# Mutating a minibinder against a Saprospira ABC transporter ATPase

The target, an ABC transporter ATPase from Saprospira (possibly a single domain): MANFDAFSPNSRLWIYQGQRPFTAEEQAEWNPKLQAFASSWLSHQRQLKAWGGILQDYFVVLMVDEEQADASGCSIDKSVAFIKEMSQATGQDLFERMFFLYRNEEGQIEGLPSTDFAAAFAEGKIKADSPVFNNLVQTKAELESKWEIPLEESWHKNFV

The starting 93-residue minibinder: MRAGLSEEQRQLLIAAEFERELDQLPSAVREYLTENRDEVLENIQGAPEGAPLFFRLGAYMADNAAELEGFSDEELLAAGVDSEVIREFREQQ

Here is the predicted structure of the unmutated complex.
Amino acid sequence: MANFDAFSPNSRLWIYQGQRPFTAEEQAEWNPKLQAFASSWLSHQRQLKAWGGILQDYFVVLMVDEEQADASGCSIDKSVAFIKEMSQATGQDLFERMFFLYRNEEGQIEGLPSTDFAAAFAEGKIKADSPVFNNLVQTKAELESKWEIPLEESWHKNFV
Amino acid sequence: MRAGLSEEQRQLLIAAEFERELDQLPSAVREYLTENRDEVLENIQGAPEGAPLFFRLGAYMADNAAELEGFSDEELLAAGVDSEVIREFREQQ
């Protein structure tokens, strides 16, 4: 399987996140499983050029370089089923969207439910320039430029 | 995001964003939103833009409670529906 850096900037991707960092044991188990899923991921019976892995201990990323074949609705259905399996096995809700990850003053990733995030912002613990993770990015290029961005530049600002 | 655009230009940009979001969705949700395209677009084009389109589509799905019965929880979560809304819907069944 081609490594992440070799995928085109227009590669499509999906990001899921946990509420806690995956343990080293979980990453050792699931990184190979994510790679295996990507290696067998089909669209209209054609093999997708795809990548799967855990990024920054919290995020599960699936990516498809569509130069060969495009991801279909059925191929997306299979990826959702795979993420459901991972979510159940690791005890983390990888589909939760209202648990916000940010970097604290020490540069470490922390997370809060959206309501607690708003309270932390009102208290000054989280600032307008605090990095947050925009998991709604859809391409490799966007992941590289718009994923980890200041709160004031992200949709998260609408919740504070 | 849409500052300085005519209403027609704004409508076209929203429609393009809608198509992009559809391409990210599970097949059952994509089919539902596609079959109801005109109603969905009228809803999202007619409302103030405050949240990402992803979450606004999830809210649209949630407002059509009868249609939620035909989807799995995972499909609805992947489509931006709030987990609490899903829980409440399932409890009423």
């Amino acid at each position: 399987m081609a490594n992440f850096d070799a995928f085109s900037p227009n590669s499509r991707l999906w990001i899921y996140q946990g509420q806690r960092p995956f343990t080293a044991e979980e990453q050792a188990e699931w990184n190979p499983k994510l790679q295996a899923f990507a290696s067998s991921w089909l669209s209209h019976q054609r093999q997708l050029k795809a990548w799967g892995g855990i990024l920054q201990d919290y995020f599960v990323v699936l990516m498809v370089d569509e130069e060969q074949a495009d991801a279909s609705g059925c191929s997306i259905d299979k990826s959702v089923a795979f993420i459901k399996e991972m979510s159940q096995a690791t005890g983390q809700d990888l589909f939760e969207r209202m648990f916000f990850l940010y970097r604290n003053e020490e540069g470490q990733i922390e997370g809060l439910p959206s309501t607690d995030f708003a309270a932390a912002f009102a208290e000054g613990k989280i600032k307008a320039d605090s990095p947050v993770f925009n998991n709604l990015v859809q391409t490799k290029a966007e992941l590289e430029s718009k994923w980890e961005i200041p709160l004031e530049e992200s949709w998260h600002k609408n919740f504070v | 995001m849409r500052a300085g655009l005519s209403e027609e230009q704004r409508q076209l940009l929203i429609a393009a964003e809608f198509e992009r979001e559809l391409d990210q969705l599970p097949s059952a949700v994509r089919e539902y939103l596609t079959e109801n395209r005109d109603e969905v677009l009228e809803n999202i084009q007619g409302a103030p833009e405050g949240a990402p389109l992803f979450f606004r589509l999830g809210a649209y799905m949630a407002d059509n409670a009868a249609e939620l019965e035909g989807f799995s929880d995972e499909e609805l979560l992947a489509a931006g529906v709030d987990s609490e809304v899903i829980r409440e819907f399932r409890e009423q069944q």

At one end of the site, the binder's Asp23, Gln24 and Ser27 hydrogen-bonded to a target strand (Arg12 to Trp14) and helix (Asp77). Binder Pro52 and Phe55 lay against the target's hydrophobic Leu136 and Trp155, while binder Glu74 and Leu77 covered target Phe95. All structures were generated by a model and all binding effects predicted from them, so nothing was measured.

Each mutant was made from the reference, meaning the best design up to that point, and compared with it.

## 1. Ala16→Leu

Ala16→Leu greatly reduced predicted binding. Ala16, in the binder's first helix, had no stable contact with the target, yet the mutant could not be placed with confidence. The contacts don't explain this result.

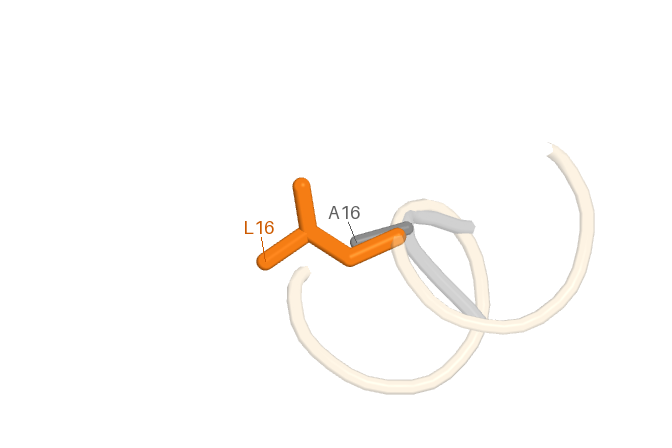
Ala16→Leu overlaid on the reference pose, with the old side chain gray and the new one orange; target residues, blue in close-ups, are too distant to appear here. In every panel, a dashed line is a polar contact in that particular model; the description keeps to bonds found in a majority of the models.

## 2. Gln24→Arg and Asn64→Asp

With Gln24→Arg and Asn64→Asp, predicted binding improved, and this mutant became the reference. Like the glutamine, Arg24 in helix 1 hydrogen-bonded to the backbone of target Leu13, bonded through its own backbone to Trp14, and rested against Trp14 and Gln138. It gave up a hydrogen bond to target Arg12 and put a like charge beside it.

Loop position 64 made no lasting contact in either form, while binder Ser83 gained a hydrogen bond to target Glu96. Neither mutation can be credited alone.

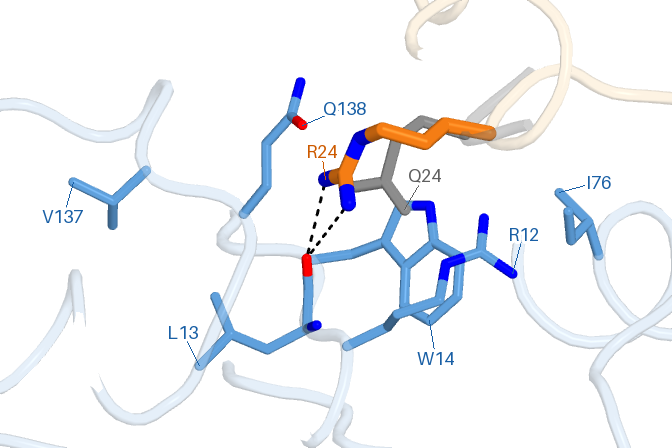
Gln24→Arg among target Arg12, Leu13, Trp14 and Gln138.

## 3. Leu25→Ser and Phe55→Leu

Combining Leu25→Ser with Phe55→Leu sharply reduced predicted binding and left no reliable pose. Loop residue Leu25 had only grazed target Gly73 and Ile76, whereas Phe55 in helix 3 had nestled against target Met98, Leu136 and Trp155. Leucine may cover that patch less well than an aromatic ring, though serine could also have unsettled the loop.

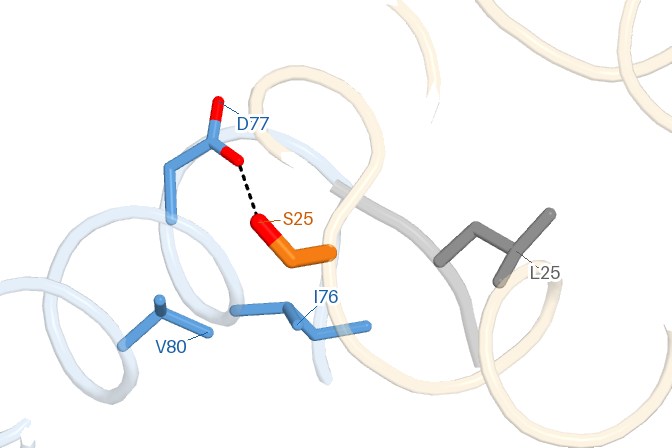
Leu25→Ser near target Ile76, Asp77 and Val80.

## 4. Pro52→Arg and Leu77→Phe

Pro52→Arg and Leu77→Phe together left predicted binding much reduced, with no dependable placement. Pro52 had pressed its loop against target Leu136 and Trp155, and Leu77 in helix 5 had touched target Phe95. A long, charged arginine seems a poor match for the proline's hydrophobic surroundings, but this mutant alone could not separate the two changes.

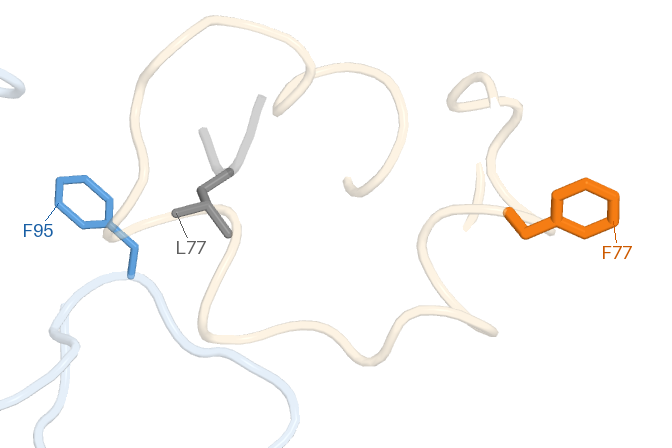
Leu77→Phe beside target Phe95, overlaid on the reference pose.

## 5. Glu21→Asp and Leu25→Arg

After Glu21→Asp and Leu25→Arg, predicted binding was strongly reduced. Glu21 in helix 1 had hydrogen-bonded to target Gln138, and aspartate, one methylene shorter, lost that contact. Arg25 still brushed target Ile76 but no longer Gly73. The shorter reach at 21 and the new charge at 25 are both plausible causes.

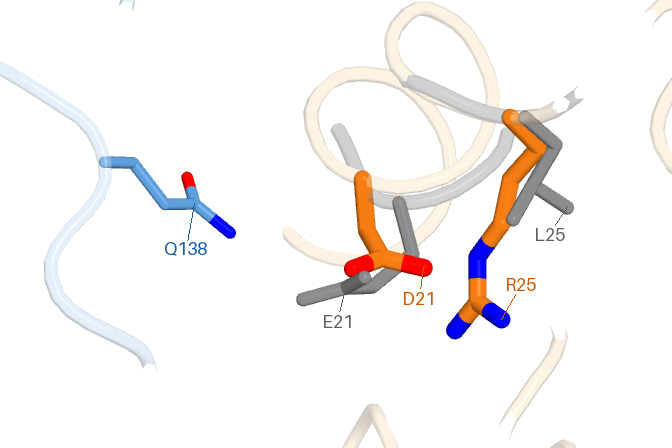
Leu25→Arg and Glu21→Asp, with target Gln138.

## 6. Arg24→Glu

The charge reversal Arg24→Glu reduced predicted binding severely. Glutamate might have been expected to pair with target Arg12, but no convincing complex emerged. Arginine's fit against target Leu13, Trp14 and Gln138 apparently mattered more than the neighboring charge. Unlike arginine or glutamine, a carboxylate cannot donate a hydrogen bond to a backbone carbonyl.

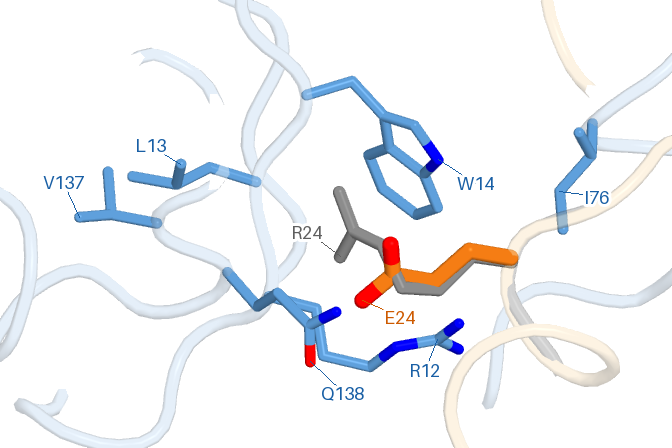
Arg24→Glu overlaid on the reference pose, with target Arg12, Leu13, Trp14 and Gln138.

## 7. Glu21→Gln, Pro52→Glu and Phe54→Tyr

The mutant carrying Glu21→Gln, Pro52→Glu and Phe54→Tyr had greatly reduced predicted binding and an uncertain pose. It altered the partner of target Gln138, brought a charge to target Leu136 and Trp155, and added a hydroxyl to a helix 3 ring that had leaned on target Arg97 and Leu136. Any of these could have contributed.

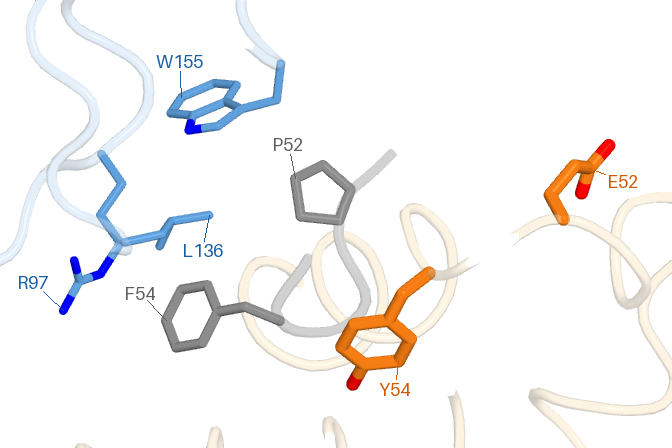
Phe54→Tyr and Pro52→Glu overlaid on the reference pose, with target Arg97, Leu136 and Trp155.

## 8. Asp23→Trp, Pro26→Tyr and Ser27→Asn

Asp23→Trp, Pro26→Tyr and Ser27→Asn brought a large reduction in predicted binding. Asp23 had bonded through its backbone to target Arg12, and Pro26 had skimmed target Ile76, Asp77 and Val80. Ser27 in helix 2 had sat against target Gly73, bonding to Asp77 through both backbone and side chain. The larger replacements may have crowded this close approach, but there was no trustworthy pose to check.

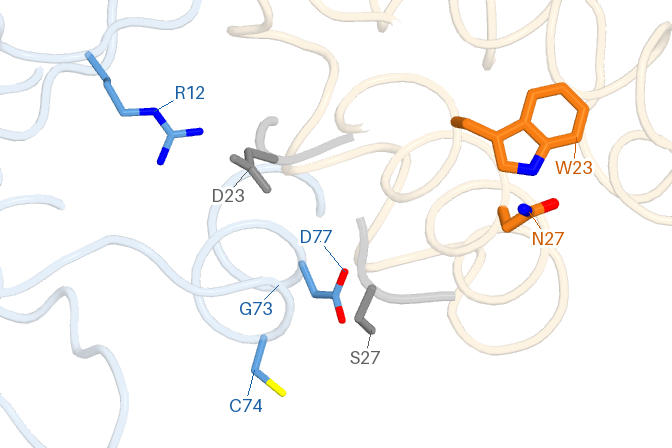
Ser27→Asn and Asp23→Trp overlaid on the reference pose, with target Arg12, Gly73, Cys74 and Asp77.

## 9. Glu21→Gln, Leu25→Ile and Phe54→Ile

With Glu21→Gln, Leu25→Ile and Phe54→Ile, predicted binding was heavily reduced. Gln21 lost the hydrogen bond to target Gln138, Ile25 only grazed target Ile76, and Ile54 kept target Leu136 but let go of Arg97. Binder Ser27 also came off target Gly73. A new backbone hydrogen bond from binder Ala78 to target Arg97 evidently did not compensate.

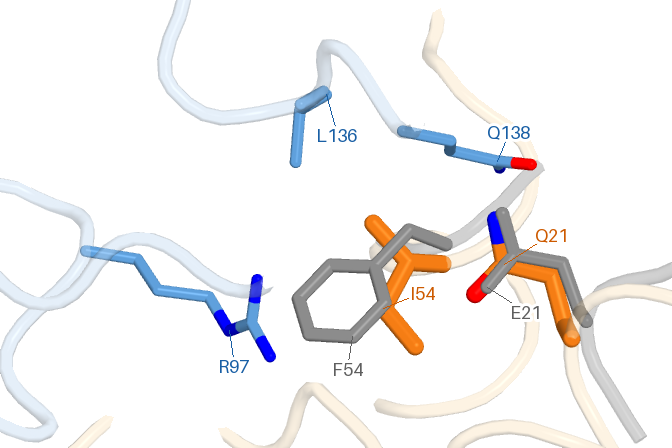
Phe54→Ile and Glu21→Gln, with target Arg97, Leu136 and Gln138.

## 10. Arg24→Val

Arg24→Val greatly reduced predicted binding, and the binder found no clear position. Valine is short, branched and nonpolar, so it presumably could neither bond to the backbone of target Leu13 nor match arginine's packing along Trp14 and Gln138.

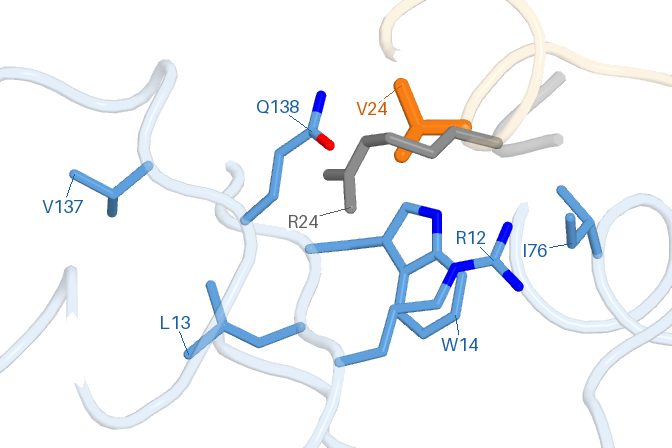
Arg24→Val among target Arg12, Leu13, Trp14 and Gln138.

## 11. Arg20→Lys and Phe55→Gly

When Arg20→Lys was paired with Phe55→Gly, predicted binding was sharply reduced and the pose became unreliable. Arg20 in helix 1 had no consistent target contact. Glycine is the likelier cause, since it removed the ring covering target Met98, Leu136 and Trp155 and tends to destabilize helices, but it was not tested alone.

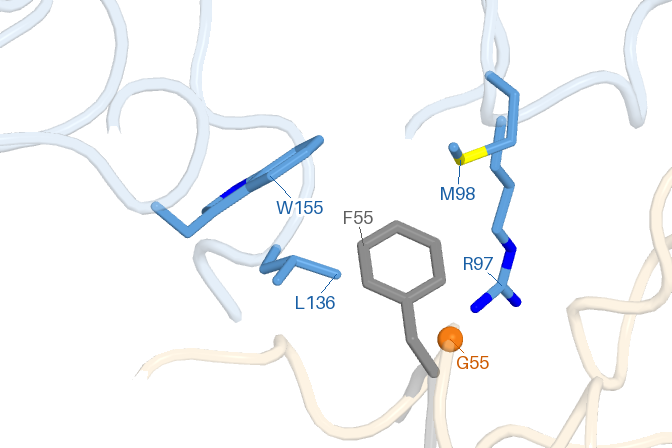
Phe55→Gly facing target Arg97, Met98, Leu136 and Trp155.

## 12. Asp23→Tyr, Pro52→Asp and Ser83→Asp

Asp23→Tyr, Pro52→Asp and Ser83→Asp reduced predicted binding by a wide margin, with no credible placement. Position 23 had contacted target Arg12 through its backbone, so the tyrosine's effect is hard to judge. Both aspartates look unfavorable: one replaced the proline on the hydrophobic patch, and the other replaced the helix 6 serine bonded to the target's negatively charged Glu96.

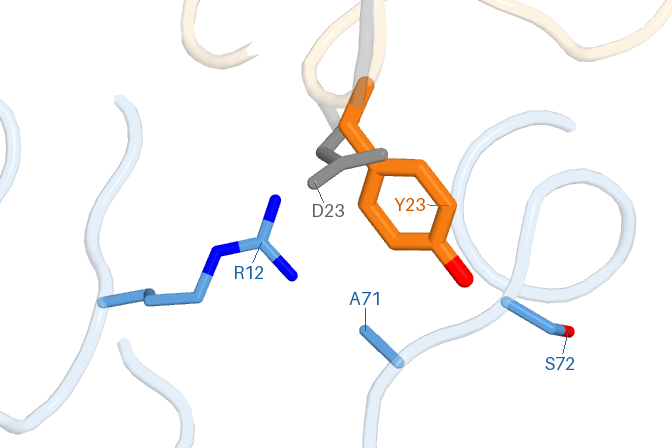
Asp23→Tyr overlaid on the reference pose, with target Arg12, Ala71 and Ser72.

## 13. Leu77→Phe

On its own, Leu77→Phe improved predicted binding and was carried into the new reference. Where leucine had reached only target Phe95, the ring also met Tyr16, Glu96 and Arg97, and its backbone hydrogen-bonded to Arg97. Binder Pro26 settled onto target Ile76, and binder Arg87 formed a salt bridge with target Glu96.

The larger, flat side chain probably filled space that leucine had left open. This also points to Pro52→Arg as the damaging change in mutant 4.

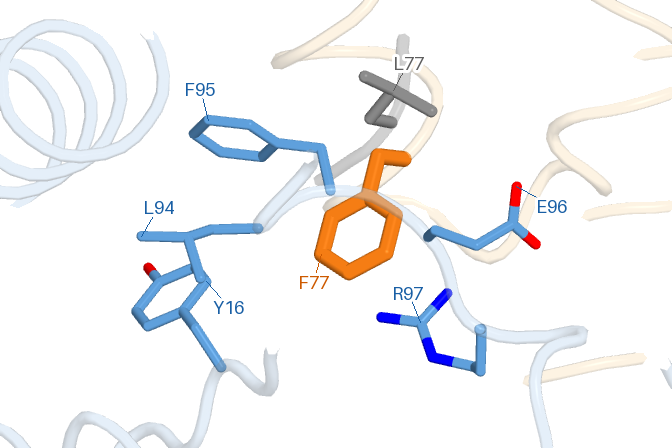
Leu77→Phe among target Tyr16, Leu94, Phe95, Glu96 and Arg97.

## 14. Arg24→Leu

Arg24→Leu left predicted binding far below the reference. The binder adopted a different pose, with Leu24 against target Phe95 and Arg97 instead of Trp14 and Gln138. As with valine, hydrophobic character alone seemed unable to anchor this position at the strand.

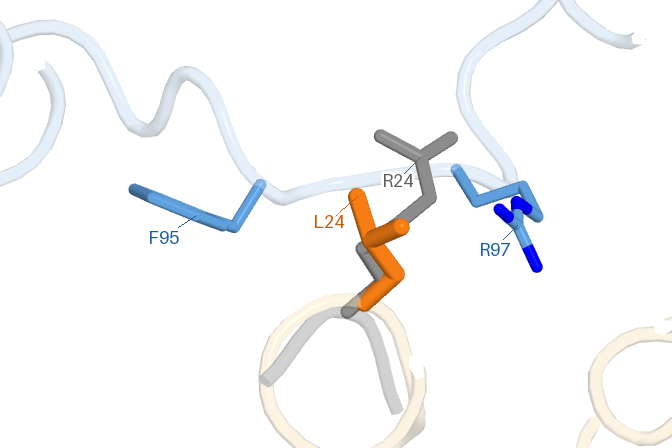
Arg24→Leu with target Phe95 and Arg97, the previous binder overlaid on the new pose.

## 15. Phe54→Ile, Tyr60→Leu and Phe77→Tyr

Together, Phe54→Ile, Tyr60→Leu and Phe77→Tyr improved predicted binding, and all three entered the reference. Tyr77 kept the phenylalanine's contacts, Ile54 held target Leu136 but lost Arg97, and position 60 in helix 3 had no regular target contact before or after. The contacts don't account for the gain. Still, Ile54 was tolerated here, which suggests that the changes at 21 and 25 mattered more in mutant 9.

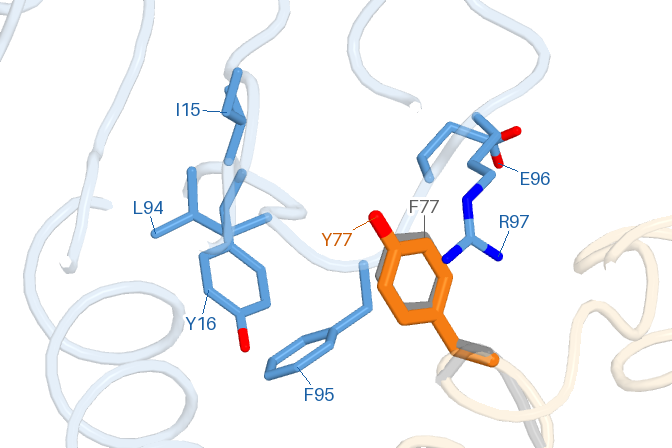
Phe77→Tyr among target Ile15, Tyr16, Phe95, Glu96 and Arg97.

## 16. Phe55→Tyr and Gly80→Asp

With Phe55→Tyr and Gly80→Asp, predicted binding was greatly reduced and no pose was convincing. Phe55 had been lodged against target Arg97, Met98, Leu136 and Trp155, where a hydroxyl may be hard to accommodate. Gly80 had only brushed target Arg97, but its loop may depend on glycine's flexibility.

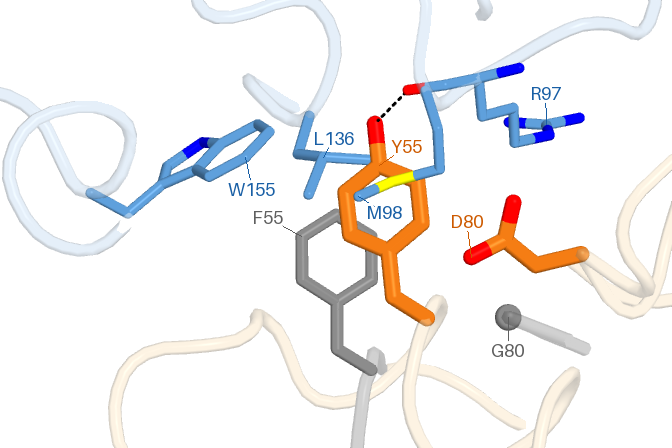
Phe55→Tyr and Gly80→Asp, with target Arg97, Met98, Leu136 and Trp155.

## What this target wants from a binder

The best design overall was mutant 15: MRAGLSEEQRQLLIAAEFERELDRLPSAVREYLTENRDEVLENIQGAPEGAPLIFRLGALMADDAAELEGFSDEELYAAGVDSEVIREFREQQ

It carried Gln24→Arg, Phe54→Ile, Tyr60→Leu, Asn64→Asp and Leu77→Tyr. Its predicted binding was greatly improved over the start, and its interface was modelled with confidence.

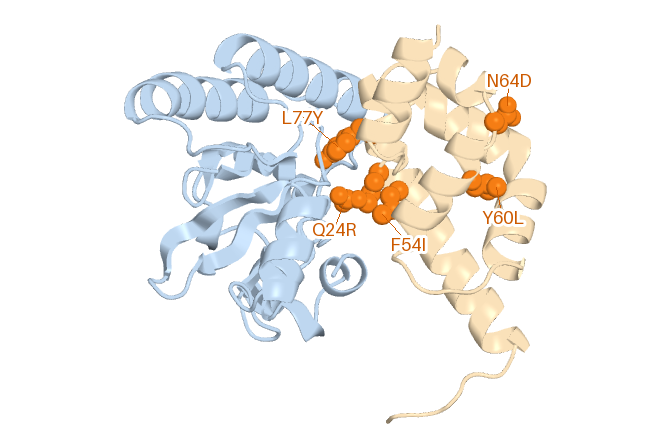
The final complex, with the target pale blue, the binder pale orange and side chains that differ from the start as orange spheres.

The predictions most clearly favor a long hydrogen-bond donor at binder position 24, arginine or glutamine, reaching target Leu13 alongside Trp14 and Gln138, and an aromatic ring at binder position 77, spanning target Tyr16 and Phe95 to Arg97. Glutamate, valine and leucine are best avoided at 24.

Combined mutations give less direct support for keeping binder Pro52 and Phe55 on target Leu136 and Trp155, binder Glu21 at target Gln138, and a small serine at binder position 27 by target Gly73 and Asp77. Binder position 54 accepted phenylalanine or isoleucine. In the final model, binder Glu74 also paired with target Lys84, and binder Ser83 and Arg87 with target Glu96.

Every mutant that put a charge at binder position 52, or replaced Glu21, Leu25 or Phe55, had much reduced predicted binding. Ala16→Leu showed that even a position without steady target contacts deserves caution.